# Design review: a minibinder against a phage integrase

The target was a phage integrase from Enterobacteriaceae.

Target sequence: MSKLPTGVEIRGRYIRIWFMFRGKRCRETLKGWEITNSNIKKAGNLRSLIVHEINSGEFEYLRRFPQSSTGAKMVTTRVIKTFGELCDIWTKIKETELTTNTMKKTKSQLKTLRIIICESTPISHIRYSDILNYRNELLHGETLYLDNPRSNKKGRTVRTVDNYIALLCSLLRFAYQSGFISTKPFEGVKKLQRNRIKPDPLSKTEFNALMESEKDRARTCGNLPFTQDFVTGNWQLWRGRMWISKRE

Starting binder sequence: SIRRRLRRELRGYRRFYEENKDKLSEDQQEEAEDYLEHIQEMLDNGYFAQFVMTAFYFEHLIIKPLQQ

In silico complex, binder last:
């Protein structure tokens, strides 16, 4: 008796494949595929392609299986929608990875981000230009200590702002990798500190993204954004890749 | 410890599933059991972040709809 290809099953009169996607074993019947050696081989090839697409982040369930109830659940059933919800699940995951001291600091930073972005903000609505606006607010806005308002401050250092934006981008990258958003608003966001000696002129893209948010550049000229790309991934993206590869 | 906490959570998920599985179709039961098997595997191998994420999907796709 011939051994079936990996992830290929015969169920009654049908060929079925299974694969892991978003923490779930998915099973899809190949309707219209007669049980033949040729179709069984084709099913194995299809399954291998799907696994490759999943691993590369390119898999689109309903494109492959338009009639799938499993696929419809994954596309239409939103498990999280808001920034507050994203922060909550991300925090719970990071508690398994980070020290208590690091976690305390990270939670404090998230508290500030949840105020600036607003917990109810739909994560699908956060664009690249919104991230630049949040960065400007962090640079020049008031630091609110809700438990002790007398300690409130105005403005933050470039280094502190870069740390907040790195955290925000890590959250959004996690949301993309988890399928909570379909866009990559974090792509192209650059650290301000790369060019602190002689800042580069704003790129056309950066200028267009800022044109609605900043009217008085004289008050912010010492903190103008820099145009250089990240030369290293932020620690959240790097740890995400390490998290996945360490399981090997 | 984190492992002890997660083990307790998984026991709760299994108990909830056993008490409610009659409300699920045969295909939905297979789906729920696949989640629980994967969650157990993540716990056993020390992949705690993956445990949390898989358990989150189980909660929102299986548990919450049954509690309505």
């Amino acid at each position: 008796m011939s051994k079936l290809p990996t992830g290929v099953e015969i169920r009654g009169r049908y060929i079925r494949i299974w694969f892991m996607f978003r923490g779930k074993r998915c099973r899809e019947t190949l309707k219209g595929w007669e049980i033949t050696n040729s179709n069984i081989k084709k099913a194995g090839n299809l399954r291998s392609l799907i696994v490759h697409e999943i691993n590369s982040g390119e898999f689109e369930y309903l494109r492959r299986f338009p009639q799938s109830s499993t696929g419809a659940k994954m596309v239409t059933t939103r498990v999280i929608k808001t920034f507050g919800e994203l922060c909550d699940i991300w925090t719970k995951i990071k508690e398994t990875e980070l020290t208590t001291n690091t976690m305390k600091k990270t939670k404090s930073q998230l508290k500030t981000l949840r105020i600036i972005i607003c917990e109810s903000t739909p994560i699908s609505h956060i664009r690249y230009s919104d991230i630049l606006n949040y960065r400007n607010e962090l640079l020049h806005g008031e630091t609110l200590y809700l438990d002790n308002p007398r300690s409130n401050k105005k403005g933050r250092t470039v280094r502190t702002v870069d740390n907040y934006i790195a955290l925000l981008c890590s959250l959004l990258r996690f949301a993309y990798q988890s399928g909570f958003i379909s866009t990559k608003p974090f792509e192209g966001v650059k650290k301000l500190q790369r060019n602190r000696i002689k800042p580069d002129p704003l790129s056309k893209t950066e200028f267009n993204a800022l044109m609605e948010s900043e009217k008085d550049r004289a008050r912010t000229c010492g903190n103008l954004p820099f145009t250089q790309d990240f030369v290293t991934g932020n620690w959240q993206l790097w740890r995400g890749r390490m998290w996945i590869s360490k399981r090997e | 410890s984190i492992r002890r906490r997660l083990r307790r959570e998984l026991r709760g998920y299994r108990r909830f599933y056993e008490e409610n599985k009659d409300k699920l179709s045969e295909d939905q039961q297979e789906e729920a059991e696949d989640y629980l098997e994967h969650i157990q595997e993540m716990l056993d191998n020390g992949y705690f972040a993956q445990f949390v994420m898989t358990a989150f999907y189980f909660e929102h796709l299986i548990i919450k709809p049954l509690q309505q």

The structures and binding effects described here were computed rather than measured, and are best read as plausible estimates.

## Round 1: Position 2

Substituting I to T at position 2 of the binder was predicted to be tolerated, with no clear gain. In helix 1, both side chains rested against target T96, suggesting that this contact did not require the larger, more hydrophobic isoleucine. The starting design remained the current lead.

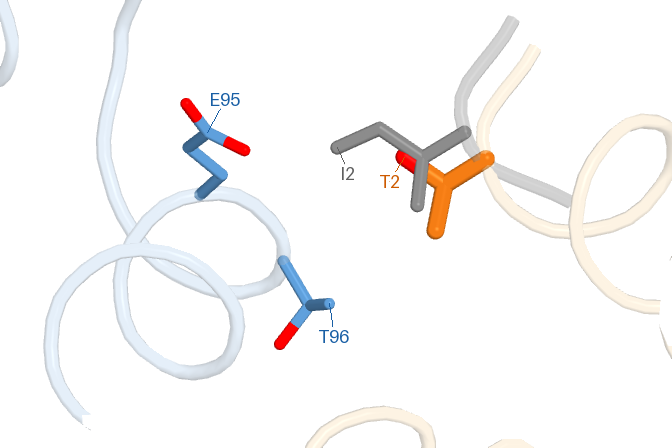
I to T at position 2 near target E95 and T96, with the old side chain gray, the new one orange and target residues blue. In every panel, a dashed line is a polar contact in that particular model; the text goes by what most predictions agree on, which may be fewer bonds.

## Round 2: Positions 53 and 57

Two helix 3 substitutions, M to F at position 53 and Y to W at position 57, left predicted binding about the same and were not kept. Binder F53 retained target I93 and F174, lost F180, and reached R22, G23, S178 and W235. Binder W57 picked up target F180 and hydrogen-bonded to the backbone of R22 instead of S178. The binder shifted, apparently trading one set of contacts for a comparable one.

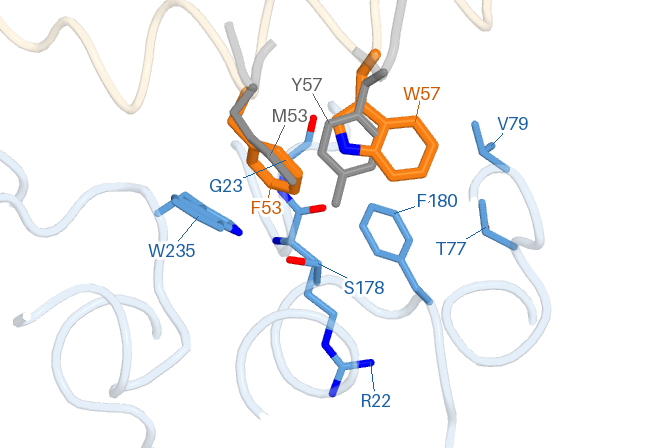
M to F at position 53 and Y to W at position 57, with target R22, G23, T77, V79, S178, F180 and W235.

## Round 3: Position 47

Changing Y to F at position 47 was expected neither to help nor to hurt. This binder loop tyrosine had no persistent partner, whereas phenylalanine lay against target G233, N234 and W235. Those contacts brought no evident benefit, and tyrosine stayed.

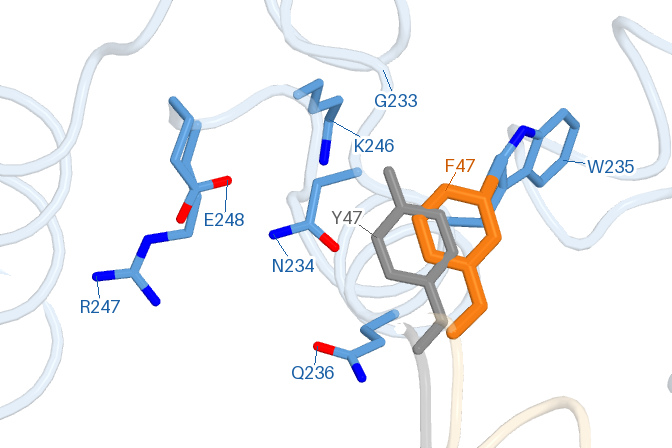
Y to F at position 47, with target G233 to Q236 and K246 to E248.

## Round 4: Positions 50 and 61

Together, Q to F at position 50 and L to Q at position 61 were predicted to weaken binding greatly. In helix 3, binder Q50 had lacked a stable contact, while L61 had leaned on target T77 and V79. The variant could not be placed reliably and was dropped. A polar amide may have suited that patch poorly, but the bulky F50 could equally have been responsible.

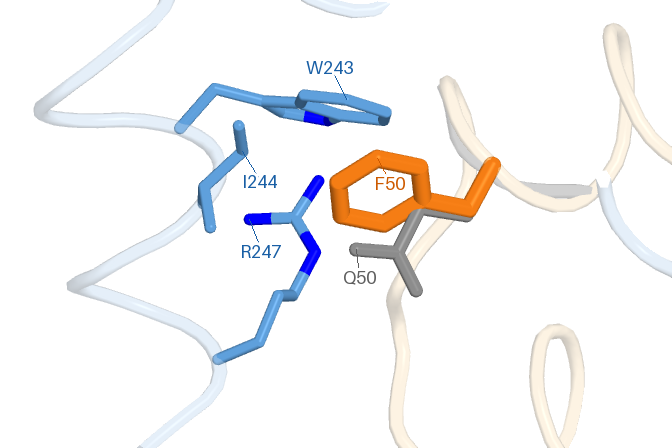
Q to F at position 50, overlaid on the earlier pose, with target W243, I244 and R247.

## Round 5: Position 47

The modelled interface was essentially unchanged by Y to E at position 47. Neither side chain held a lasting contact with the target, which probably explained why a charge was accommodated in this pose. The starting design was still the current lead.

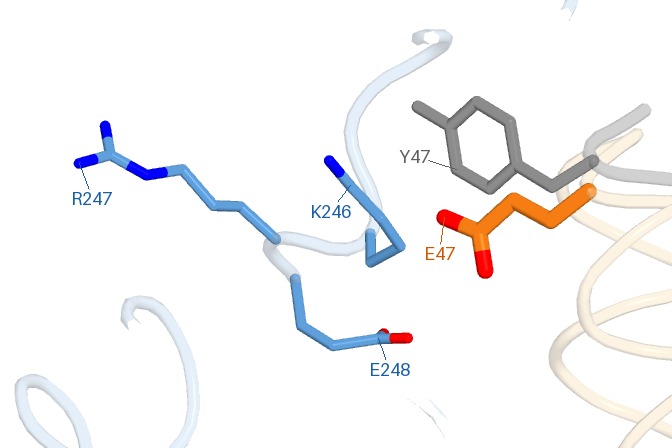
Y to E at position 47, with target K246, R247 and E248.

## Round 6: Position 30

Substituting E to L at position 30 was predicted to be damaging. From helix 2, binder E30 had formed salt bridges with target R16 and R27. Leucine cannot pair with these positive charges, a likely reason why the variant found no well-defined placement. Glutamate was retained.

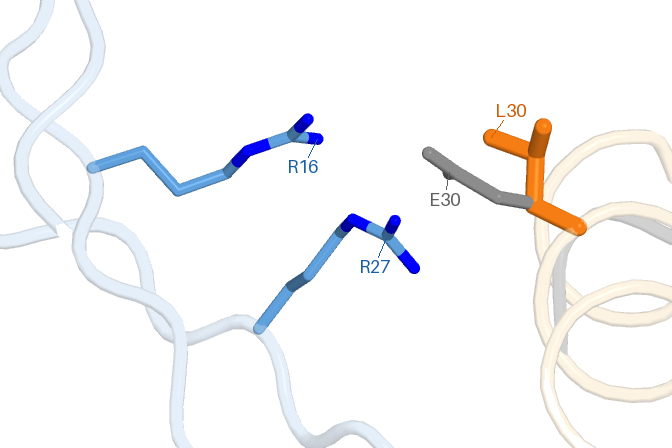
E to L at position 30, overlaid on the earlier pose, with target R16 and R27.

## Round 7: Position 31

With E to A at position 31, the modelled interface improved. Binder E31, in helix 2, had lain against target K24 and formed a salt bridge with K73, whereas alanine had no consistent partner.

The binder shifted. Its Y35 left target K24 for M20 and a hydrogen bond to the G23 backbone, and its E41 gained a salt bridge with target R47. Binder D34 lost its bridge to target R27, and binder Y57 its hydrogen bond to target S178. Removing the glutamate may have freed helix 2 to settle more favorably. This variant became the current lead.

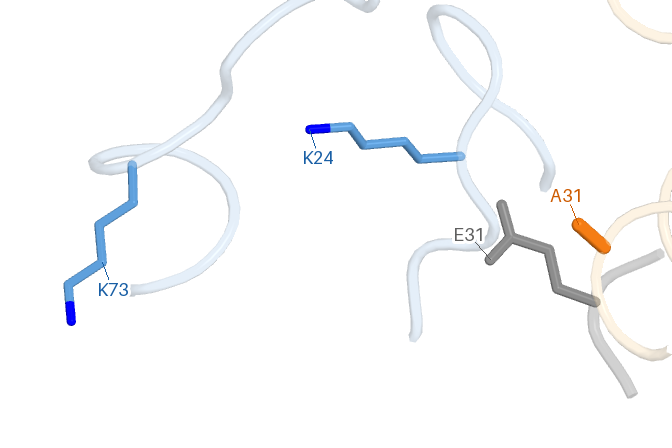
E to A at position 31, with target K24 and K73.

## Round 8: Positions 31 and 61

Combining A to N at position 31 with L to E at position 61 was expected to hurt. Binder N31 hydrogen-bonded to target R27, and binder E61 exchanged leucine's light contact with target T77 and V79 for a salt bridge to K24.

In the shifted pose, binder E30 gained bridges to target R11 and R16, but binder D34 switched from target R25 to R27, and binder Y35 lost target M20 and its hydrogen bond to G23. The new charge pairs apparently did not make up for the losses, and the variant was set aside.

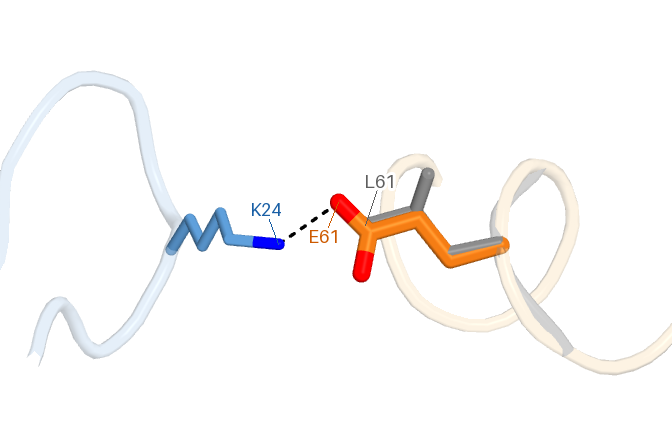
L to E at position 61, with the old binder overlaid on the new pose beside target K24.

## Round 9: Positions 34 and 41

The modelled interface deteriorated sharply with D to E at position 34 and E to W at position 41. These helix 2 residues had formed salt bridges with target R25 and R47, respectively. One substitution lengthened an acidic side chain and the other replaced an acid with a bulky ring, so either could have disrupted a pairing. The variant had no dependable pose and was discarded.

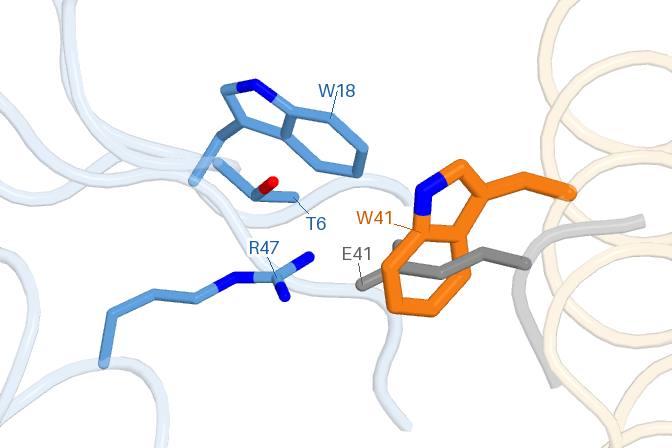
E to W at position 41, with target T6, W18 and R47.

## Round 10: Position 34

On its own, D to Y at position 34 was predicted to be severely damaging. It removed the carboxylate that had paired with target R25, and the binder's placement became uncertain. Lost charge, added bulk or both could have been the cause. Aspartate stayed in the current lead.

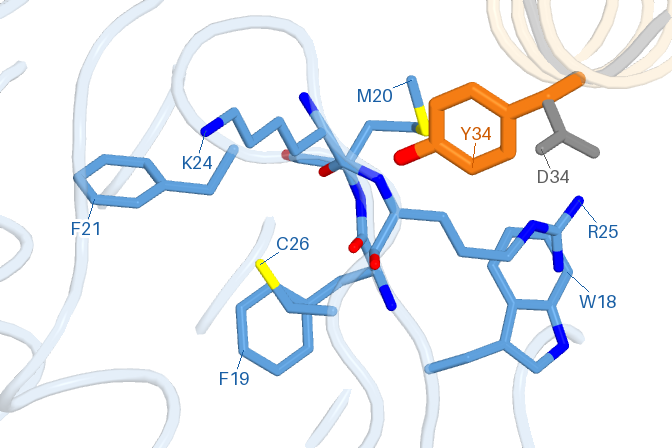
D to Y at position 34, overlaid on the earlier pose, with target W18 to F21 and K24 to C26.

## Round 11: Position 57

Tried alone, Y to W at position 57 was predicted to weaken binding. The larger ring kept target R22 and V79 and reached F180, but gave up G23 and T77. As the pose moved, binder A49 met target E97, binder D34 switched from target R25 to R27, and binder Y35 traded target M20 and the G23 hydrogen bond for K24.

This rearrangement resembled round 8 and may have been the cost. Tryptophan had been tolerated in round 2, but alongside binder F53 and E31, so its effect seemed to depend on context. It was not kept.

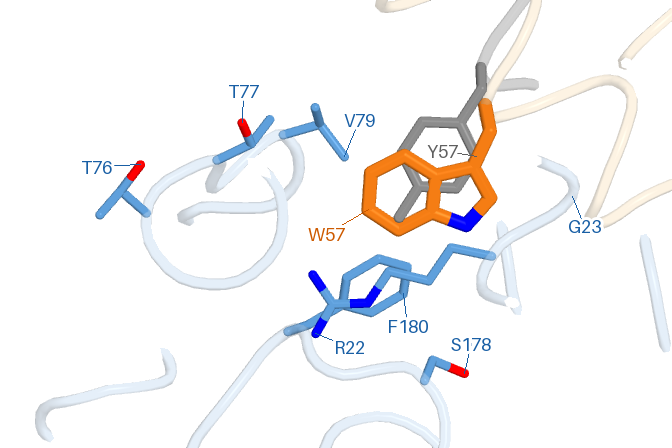
Y to W at position 57, with target R22, G23, T76, T77, V79, S178 and F180.

## Round 12: Positions 31 and 38

Pairing A to N at position 31 with H to F at position 38 was predicted to strengthen binding greatly. Binder N31 only grazed target M20 and R25. Further along helix 2, H38 had contacted just target M20, whereas F38 nestled against target W18, F19, M20 and V51. Binder D34 and E37 also met target W18, and binder E30 gained a bridge to target R27, although binder Y35 lost its packing against target G23.

A nonpolar ring plausibly suited this hydrophobic patch better than histidine did, but F38 was never tested alone, so the gain belonged to the pair. Both substitutions were carried into the current lead.

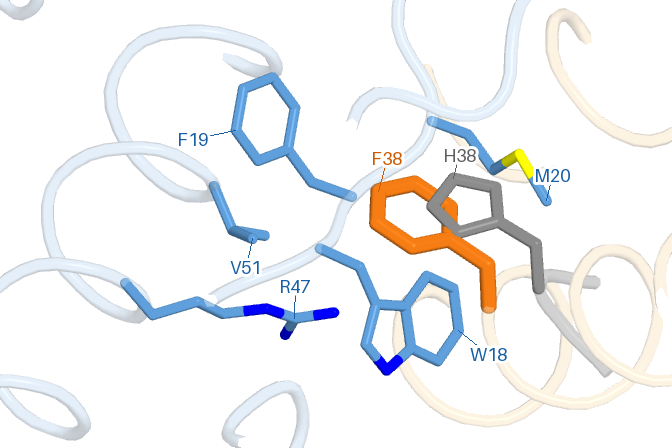
H to F at position 38, with target W18, F19, M20, R47 and V51.

## Round 13: Positions 47 and 56

Substituting Y to Q at position 47 and F to Y at position 56 was expected to hurt badly. Unlike in the starting pose, binder Y47 now lay against target V51, H52 and N55 and hydrogen-bonded to H52; glutamine merely brushed N55. In helix 3, binder Y56 kept target I80 and I89 but lost V79.

Binder F38, M42 and Q50 lost target F19, V51 and I54, respectively, and new salt bridges to target R27 and K92 apparently could not compensate. Neither substitution could be singled out, and neither was kept.

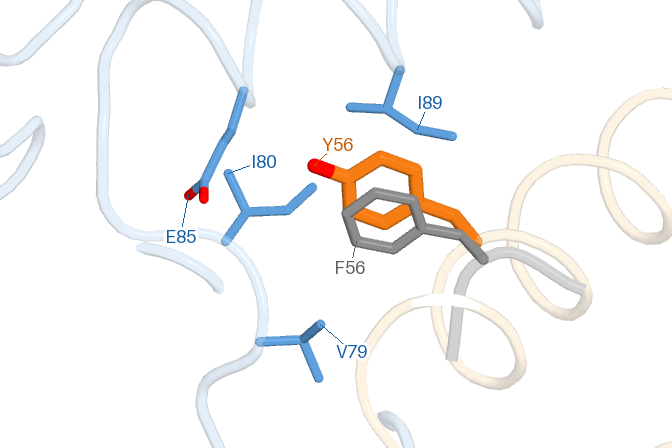
F to Y at position 56, with target V79, I80, E85 and I89.

## Round 14: Position 56

After F to L at position 56, the modelled interface deteriorated greatly. Leucine still touched target V79, I80 and I89, so its own partners did not explain the drop. Binder Y57 lost target F180 and binder L61 lost target T77, hinting that the phenyl ring helped seat helix 3. Phenylalanine was retained.

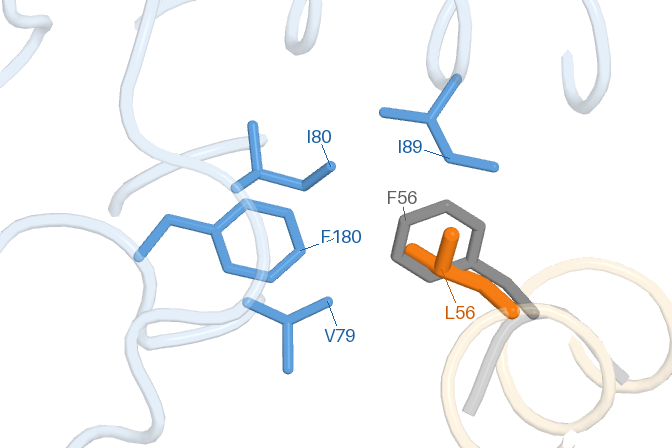
F to L at position 56, with target V79, I80, I89 and F180.

## Round 15: Positions 37 and 47

The combination of E to F at position 37 and Y to L at position 47 was predicted to be highly damaging. Binder E37, in helix 2, had rested on target W18, and leucine could not reproduce the hydrogen bond from binder Y47 to target H52. With no trustworthy placement for the variant, the cause remained unresolved. The current lead stood.

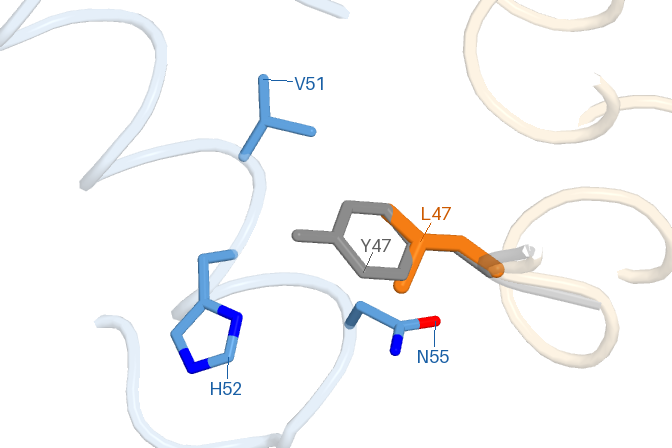
Y to L at position 47, overlaid on the earlier pose, with target V51, H52 and N55.

## Round 16: Position 30

Changing E to V at position 30 was predicted to weaken binding severely. Glutamate had bridged target R25 and R27, while the short, uncharged valine only skimmed R25. Binder Y57 also lost target F180. As in round 6, the arginines appeared to need an acidic partner, and glutamate stayed.

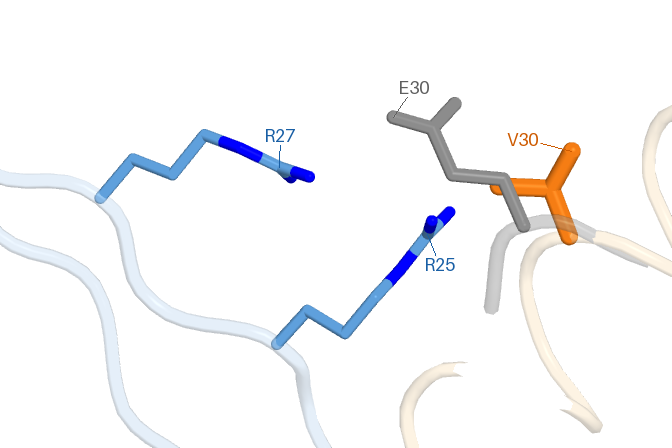
E to V at position 30, with target R25 and R27.

## Round 17: Positions 27 and 57

Making D to S at position 27 together with Y to F at position 57 was expected to hurt greatly. Binder D27, in helix 2, had formed a salt bridge with target R25, and binder Y57 had sat among target R22, G23, T77, V79 and F180. The variant's pose was uncertain, and either the missing charge or the missing hydroxyl could have mattered. It was not adopted.

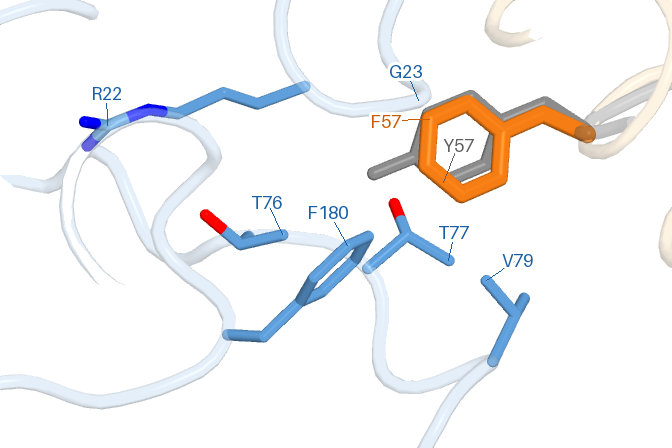
Y to F at position 57, overlaid on the earlier pose, with target R22, G23, T76, T77, V79 and F180.

## The final design

The best design came from round 12 and differed from the start by E to N at position 31 and H to F at position 38. Its interface was modelled with confidence, and its predicted binding was far stronger than that of the start.

Final sequence: SIRRRLRRELRGYRRFYEENKDKLSEDQQENAEDYLEFIQEMLDNGYFAQFVMTAFYFEHLIIKPLQQ

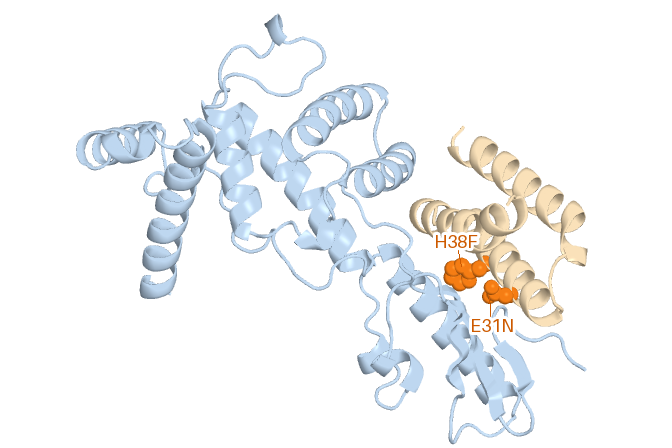
The final complex, with the target pale blue, the binder pale orange and side chains that differ from the start as orange spheres.

## What this target wants from a binder

Along helix 2, the predictions favored acids facing the target's arginines: binder D27, E30 and D34 around target R25 and R27, and binder E41 opposite target R47. Single substitutions supported this only at positions 30 and 34. Binder position 31 was the exception, faring better with alanine than glutamate. The best design paired a neutral N31 with F38 on the hydrophobic patch of target W18, F19, M20 and V51, while binder Y35 hydrogen-bonded to the target G23 backbone.

On helix 3, the predictions favored F56 against target V79, I80 and I89, and Y57 between target R22 and F180, with binder M53 and L61 adding nonpolar contacts. Binder Y47 was replaceable at first but seemed worth preserving once it engaged target H52, although that evidence came only from paired substitutions.

The predictions argued against hydrophobic replacements for binder E30, tyrosine at position 34, leucine at position 56 and tryptophan alone at position 57. They also disfavored variants that gained salt bridges while giving up packing around target F19, M20 and V51.